Student: The binder covers a patch of strands and neighbouring loops on a bacterial mannose-6-phosphate isomerase type II C-terminal domain-containing protein.

The target sequence is: MMNKIQKPWGHEEIWAQTSNYVGKILVINKGHQLSYQYHQKKEETILVLEGLLEVEFEKSGKREKKILKPGNTFHNPPLQKHRFTALENCRLVEVSTPHLDDVIRLEDNYGRTAE

The starting nanobody is: QVQLVETGGGLVQAGGSLRLSCAASGRTFSKYRVAWFRQAPGTEREFVALINDLGAAAYADSVKGRFVISRDNDKNMAYLQMNSLKSEDTAIYYCGANRYFSGGSLLDPSAYDYWGQGTQVTVSS

A model of the two together, with the target as the first chain:
């Protein structure tokens, strides 16, 4: 449990990090949400381990929504606008390319929008 | 631009059931998350249940397994079915709605933009 990073919505745990990939656990507290955001180069996929996750994403210029349960995955290629909201306490596994600081926040409940 | 009205409150014996309704006005109700909160005298509003626009529901631990939230978007209605009622469930019940939220958590009243006036539920022993 070394690389634990506190967030306003919960925390992240980095369990793997190389020049080629990063593995994280995201722990999202019930009722909290991440930023509506995208990445310029980072590509990621999340797997829900626990909880009930609401995912907002852009498809064909429209904001859409889906519900993810344990075992479900969601892929965010570069430039995919997305946001996660925990309807129950959530635990996610994220695997990604190693672009840890590559985030542009469009909407944020905690005042963290870019620039 | 959403108005909410709760109905269905009343007096019920412990162990009994009630169904609360939240009637909404407005053409975009189907895009709103709906939550029930309750407030007993001398307390703050506490979260009871929510249902998002896709029908996914979450509950406070104190009511999980006893209460069921549902919605009927064709009728602009949300419902709270309350079973196995206890005296501690006595409160004014409010429905709230939001489409987006800023700050805090969906468990906080501050996340919701529209509120009804409330309906009293009294559980007698």

How do they meet?

Tutor: With each chain numbered sequentially, the binder's CDR2 loop lies across target K65, K66, I67, L87 and E88. CDR1 reaches target E54, while CDR3 covers target K30 through Q33 and N109. All structures and binding effects here come from computation, not measurement.

Student: With the starting design as the current lead, what does A56E do?

Tutor: It is predicted to be severely damaging. In CDR2, A56 rests against target I67, and the mutant has no reliable binding pose. Glutamate probably brings too much bulk and charge to this hydrophobic spot.

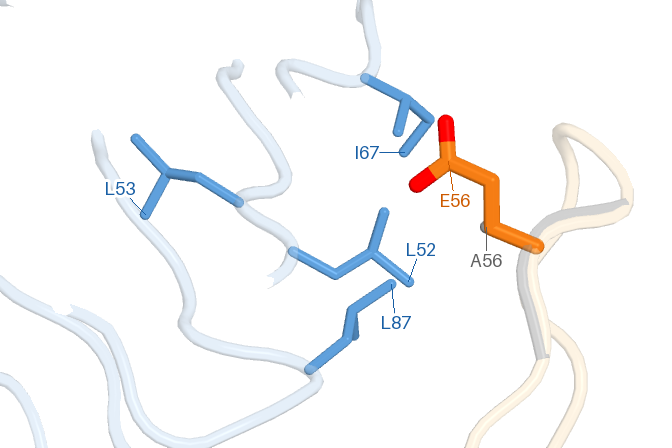
A56E is overlaid on the earlier pose, with the old side chain gray, the new one orange, and target L52, L53, I67 and L87 blue. In every panel, a dashed line is a polar contact in that particular model; the description keeps to bonds found in a majority of the models.

Student: What about L106Q in CDR3?

Tutor: The modelled interaction gets much weaker. Binder L106 lies against target G31, and their backbones share a hydrogen bond. Glutamine could make that bond too, yet no convincing complex forms, suggesting that the nonpolar side chain matters.

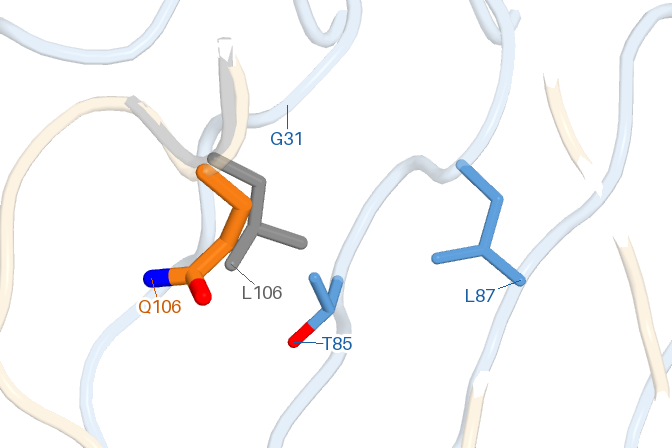
L106Q is superimposed on the earlier pose beside target G31, T85 and L87.

Student: And S102L, in the same loop?

Tutor: It is predicted to destabilize the complex greatly. Binder S102 only grazes target N109, and the mutant cannot be placed with confidence. So slight a contact does not explain the loss.

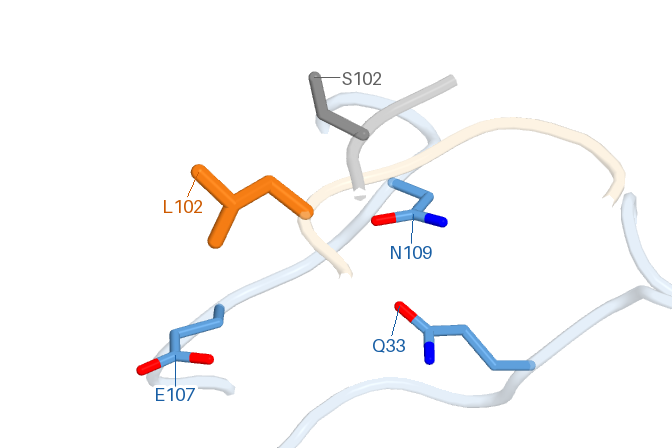
S102L is laid onto the earlier pose near target Q33, E107 and N109.

Student: How do R33H, A56Y and A58V fare together?

Tutor: They are predicted to be highly deleterious, leaving no dependable pose. Histidine probably gives up the salt bridge from CDR1's R33 to target E54. The CDR2 alanines sit against target I67, L87 and E88, where larger residues may crowd. These effects cannot be separated.

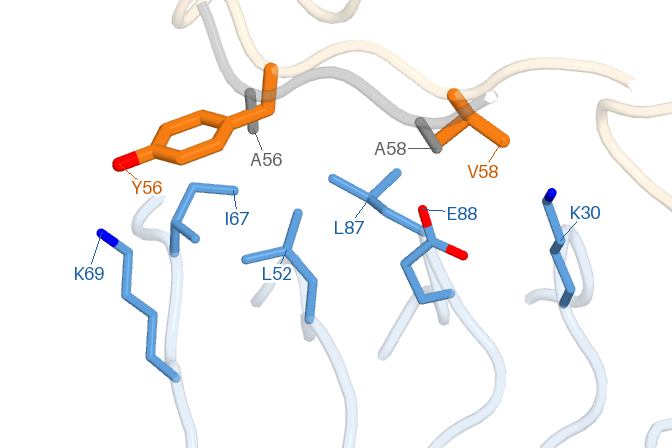
A56Y and A58V appear with target residues including I67, L87 and E88.

Student: What happens with L50V, S102K and L106H?

Tutor: Predicted binding falls sharply, and the pose becomes uncertain. Binder L50, in CDR2, only brushes target L87, as binder S102 does target N109. Putting polar histidine against target G31 could hurt, but any of the three may contribute.

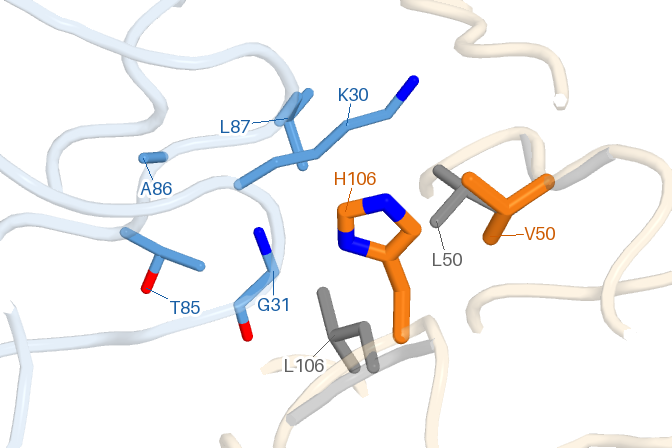
L106H and L50V are overlaid on the earlier pose near target G31, T85 and L87.

Student: And S102D, S105T and L106F, all in CDR3?

Tutor: This mutant is predicted to be very damaging. Binder S105 nestles against target G31 and H32 and hydrogen-bonds to the backbone of target K30. Added bulk there and at binder 106 might disturb the fit, as might the new charge, but there is no trustworthy pose to tell from.

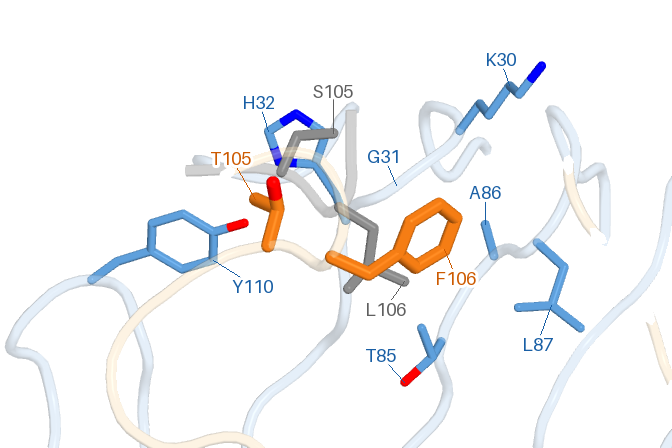
L106F and S105T are shown with target residues including K30, G31, H32 and L87.

Student: What about D53S, G104S and L106Q?

Tutor: The modelled interaction becomes far weaker, with no settled arrangement. D53S removes the CDR2 charge that pairs with target K65, and G104S adds a side chain where CDR3 skims target H32, N109 and Y110. Since L106Q alone is predicted to be damaging, we learn little about the others.

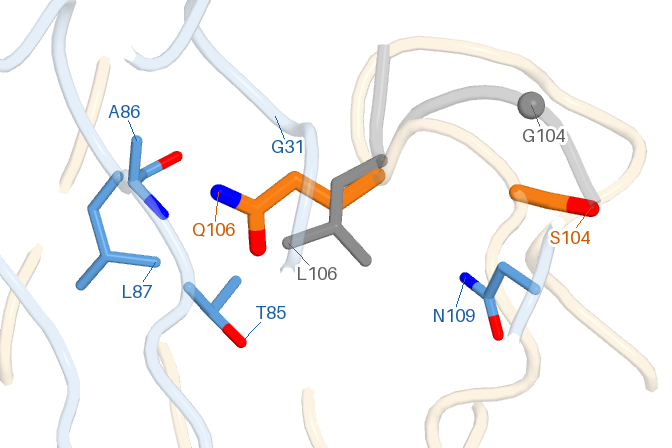
L106Q and G104S are superimposed on the earlier pose near target G31, L87 and N109.

Student: What does L106I do?

Tutor: It is predicted to be strongly deleterious. Leucine's contact with target G31 gives way to an uncertain pose. Isoleucine is similarly hydrophobic but branches closer to the backbone, so shape seems to matter here too.

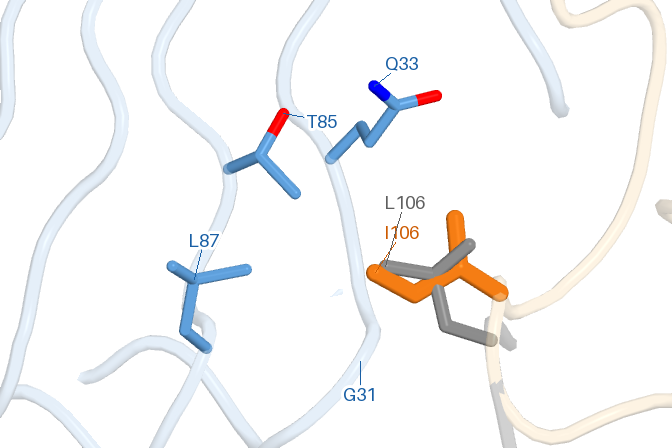
L106I is drawn with target G31, Q33, T85 and L87.

Student: How about N98I, F101L and S105T?

Tutor: This CDR3 combination is predicted to be advantageous, and it becomes the current lead. Binder 98 has no steady target contact before or after. Binder L101 keeps phenylalanine's packing against target Q33, though the backbone hydrogen bond to target N109 is absent here. Binder T105 stays against target G31 and H32 but loses the bond to target K30, while binder Y59 gains a backbone hydrogen bond to target E88. The loop may fit better, but no single mutation can take the credit.

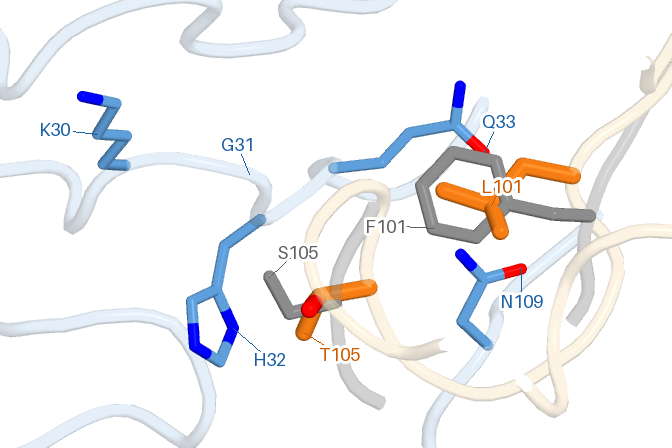
F101L and S105T appear beside target K30, G31, H32, Q33 and N109.

Student: On that background, what does S102T do?

Tutor: The modelled interaction gets weaker, so serine stays. Both residues make only glancing contact with target N109, which leaves the cause unclear. Taken with S102L, this suggests that extra bulk suits the position poorly.

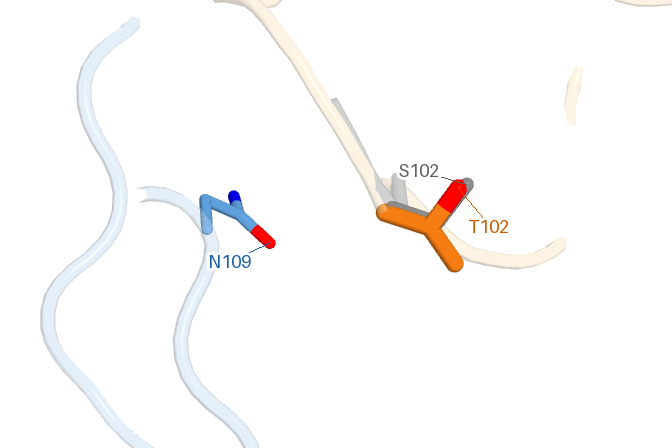
S102T is shown next to target N109.

Student: And R33Y in CDR1?

Tutor: It is predicted to stabilize the complex, and it joins the current lead. Arginine forms a salt bridge with target E54 but sits near the positive target K65. Tyrosine hydrogen-bonds to that glutamate and also packs against it. It plausibly keeps a polar partner while relieving repulsion from the lysine.

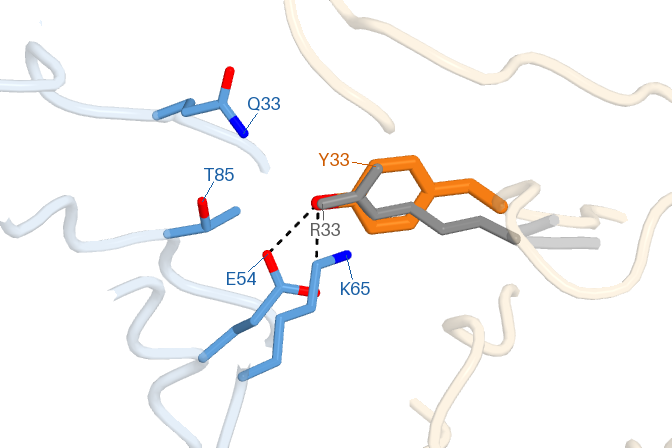
R33Y is drawn among target Q33, E54, K65 and T85.

Student: What comes of Y59I, L101A and S102G?

Tutor: Together they are predicted to be very deleterious. Binder 59 keeps its backbone hydrogen bond to target K30. In the current lead, binder L101 touches target Q33 and again has the backbone bond to target N109; alanine loses both and bonds to target R83 instead.

Elsewhere, binder Y33 gains hydrogen bonds to target Q33 and K65, and binder D61 forms a salt bridge with target K30. However, binder A58 loses its packing against target E88, as do binder T105 and L106 against target G31. The new polar contacts apparently cannot replace that close fit.

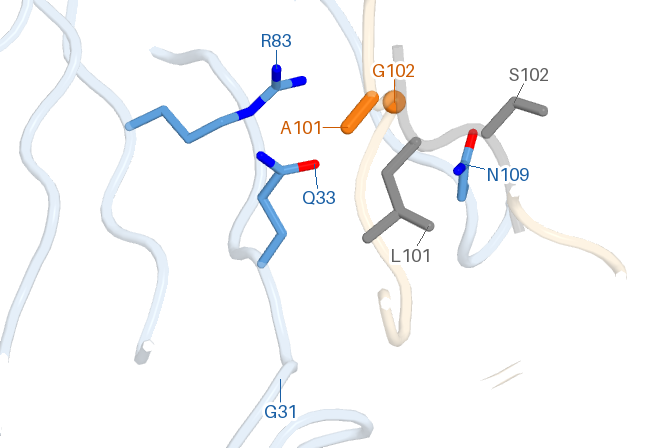
L101A and S102G appear with target G31, Q33, R83 and N109.

Student: What about A56L, Y59R and T105L?

Tutor: A large destabilization is predicted, without a credible pose. The leucines add bulk against target I67, G31 and H32, while arginine adds charge where CDR2 bonds to the positive target K30. Crowding and repulsion are both possible.

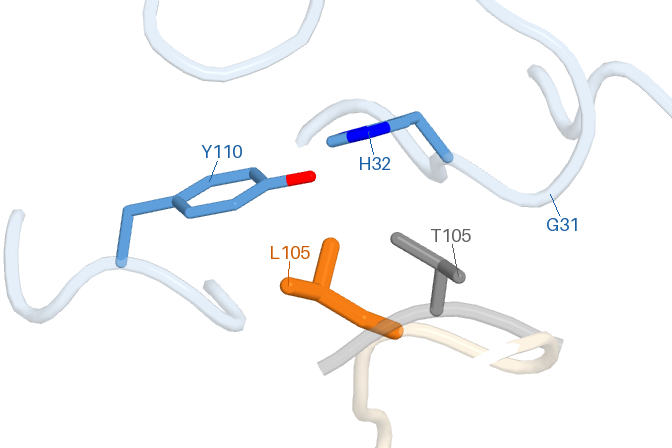
T105L is shown with target G31, H32 and Y110.

Student: How does N52K fare in CDR2?

Tutor: It is predicted to be severely damaging. Binder N52 hydrogen-bonds to target E54, and although lysine offers an opposite charge, the mutant finds no reliable placement. The longer side chain probably does not fit.

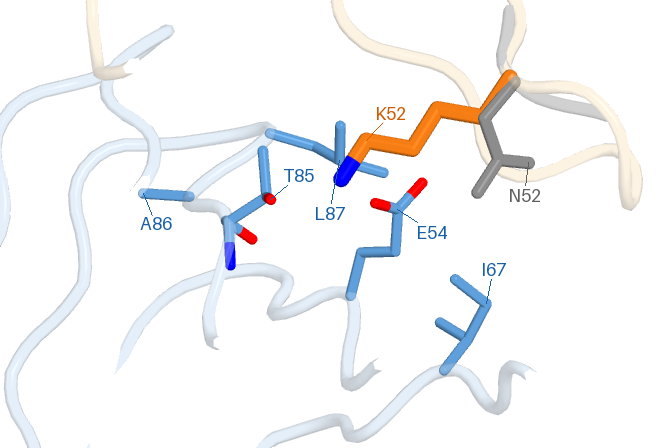
N52K is overlaid on the earlier pose near target E54, I67, T85 and L87.

Student: And D53Y, A57S and L107R?

Tutor: The modelled interaction is much weaker, and its geometry is unresolved. D53Y removes the charge paired with target K65. In CDR3, L107R puts a positive group where leucine leans on target K30 and G31. Binder A57 only skims target L52 and E88, but its mutation cannot be cleared of blame.

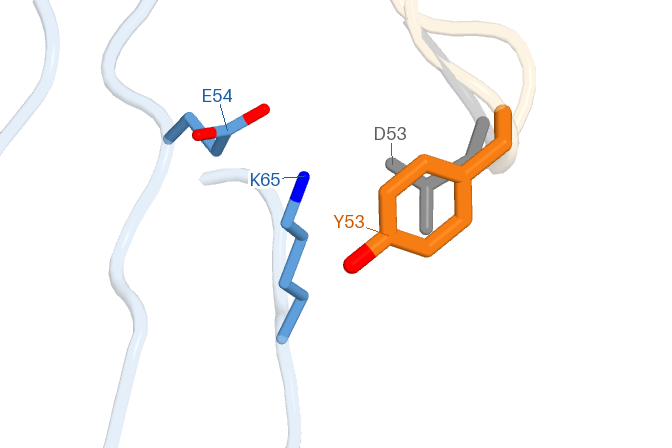
D53Y is laid onto the earlier pose beside target E54 and K65.

Student: What do N52R, L54Y and G103Y do?

Tutor: They are predicted to destabilize the complex badly, with no clear pose. Binder N52 bonds to target E54, binder L54 lies along target K65 to I67, and binder G103 now just brushes target N109. Every replacement is larger, so crowding is plausible at any of them.

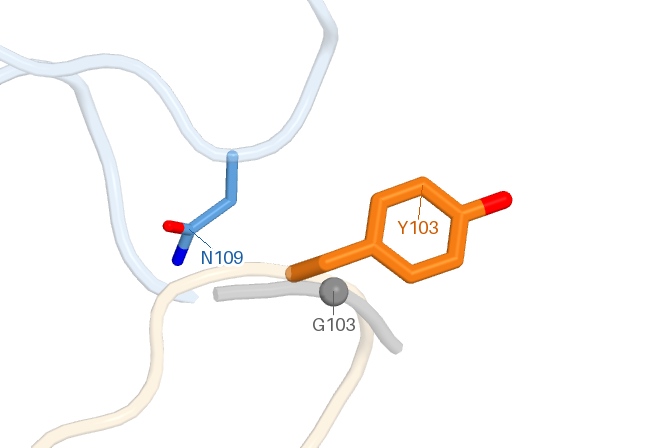
G103Y is superimposed on the earlier pose near target N109.

Student: What about L54Q alone?

Tutor: It is predicted to be deleterious. This CDR2 leucine spans target K65, K66 and I67, whereas glutamine keeps only the first contact. A polar amide is probably a poorer match for the nonpolar parts of that strand.

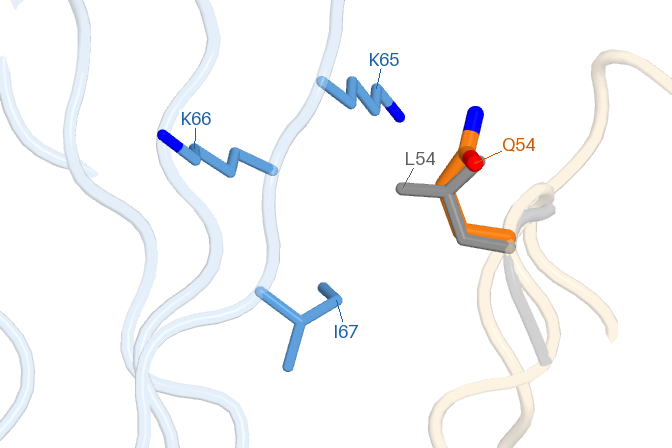
L54Q is drawn against target K65, K66 and I67.

Student: And T105N?

Tutor: The modelled interaction gets far weaker. Threonine touches target G31 and H32, but asparagine keeps only the histidine. Binder A58 also loses its packing against target E88, though binder Y33 gains a hydrogen bond to target K65. Threonine's compact, branched shape may seat CDR3 better.

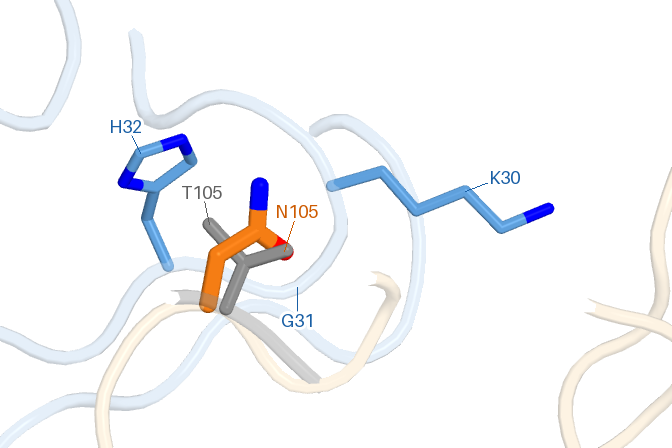
T105N appears beside target K30, G31 and H32.

Student: How do N52G, Y59D and L106M turn out?

Tutor: They are predicted to be highly damaging. Glycine loses the hydrogen bond to target E54. Aspartate keeps the backbone bond to target K30 but brings negative charge near target E88. Methionine preserves leucine's packing and backbone bond with target G31, so the other two look likelier causes, though neither is isolated.

Binder T105 trades packing against target G31 for a bond to the backbone of target K30. New contacts from binder Y33 to target K65 and binder A56 to target L52 do not compensate.

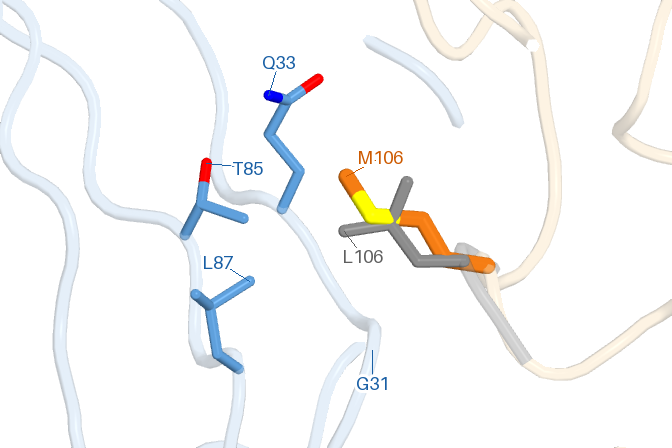
L106M is shown with target G31, Q33, T85 and L87.

Student: Which design is best overall?

Tutor: The one carrying R33Y, N98I, F101L and S105T. It has a confidently modelled interface and is predicted to bind far better than the start.

Its sequence is: QVQLVETGGGLVQAGGSLRLSCAASGRTFSKYYVAWFRQAPGTEREFVALINDLGAAAYADSVKGRFVISRDNDKNMAYLQMNSLKSEDTAIYYCGAIRYLSGGTLLDPSAYDYWGQGTQVTVSS

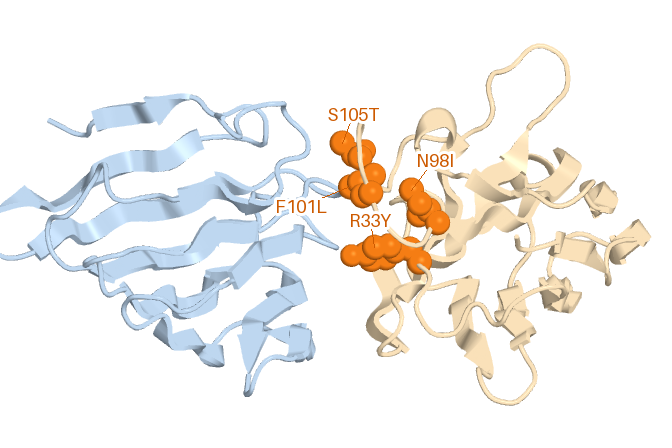
The whole complex shows the target in pale blue, the binder in pale orange, and the side chains that differ from the start as orange spheres.

Student: So what does this target want from a binder?

Tutor: Around target E54, the predictions favor neutral hydrogen-bonding partners, binder Y33 and N52, with binder D53 pairing with target K65. Along the strand from target K65 to I67, they favor a hydrophobic leucine at binder 54 and a small alanine at 56. Binder A58 rests against target L87 and E88, and framework K64 forms a salt bridge with that glutamate.

Against the target's K30 to Q33 loop, they favor close packing from binder L101, T105, L106 and L107, although the benefit of L101 and T105 over the starting residues appears only together with I98. They argue against extra bulk at binder 52, 56 and 102, glutamine at 54 or 106, isoleucine at 106, and gaining polar contacts at the cost of snug packing.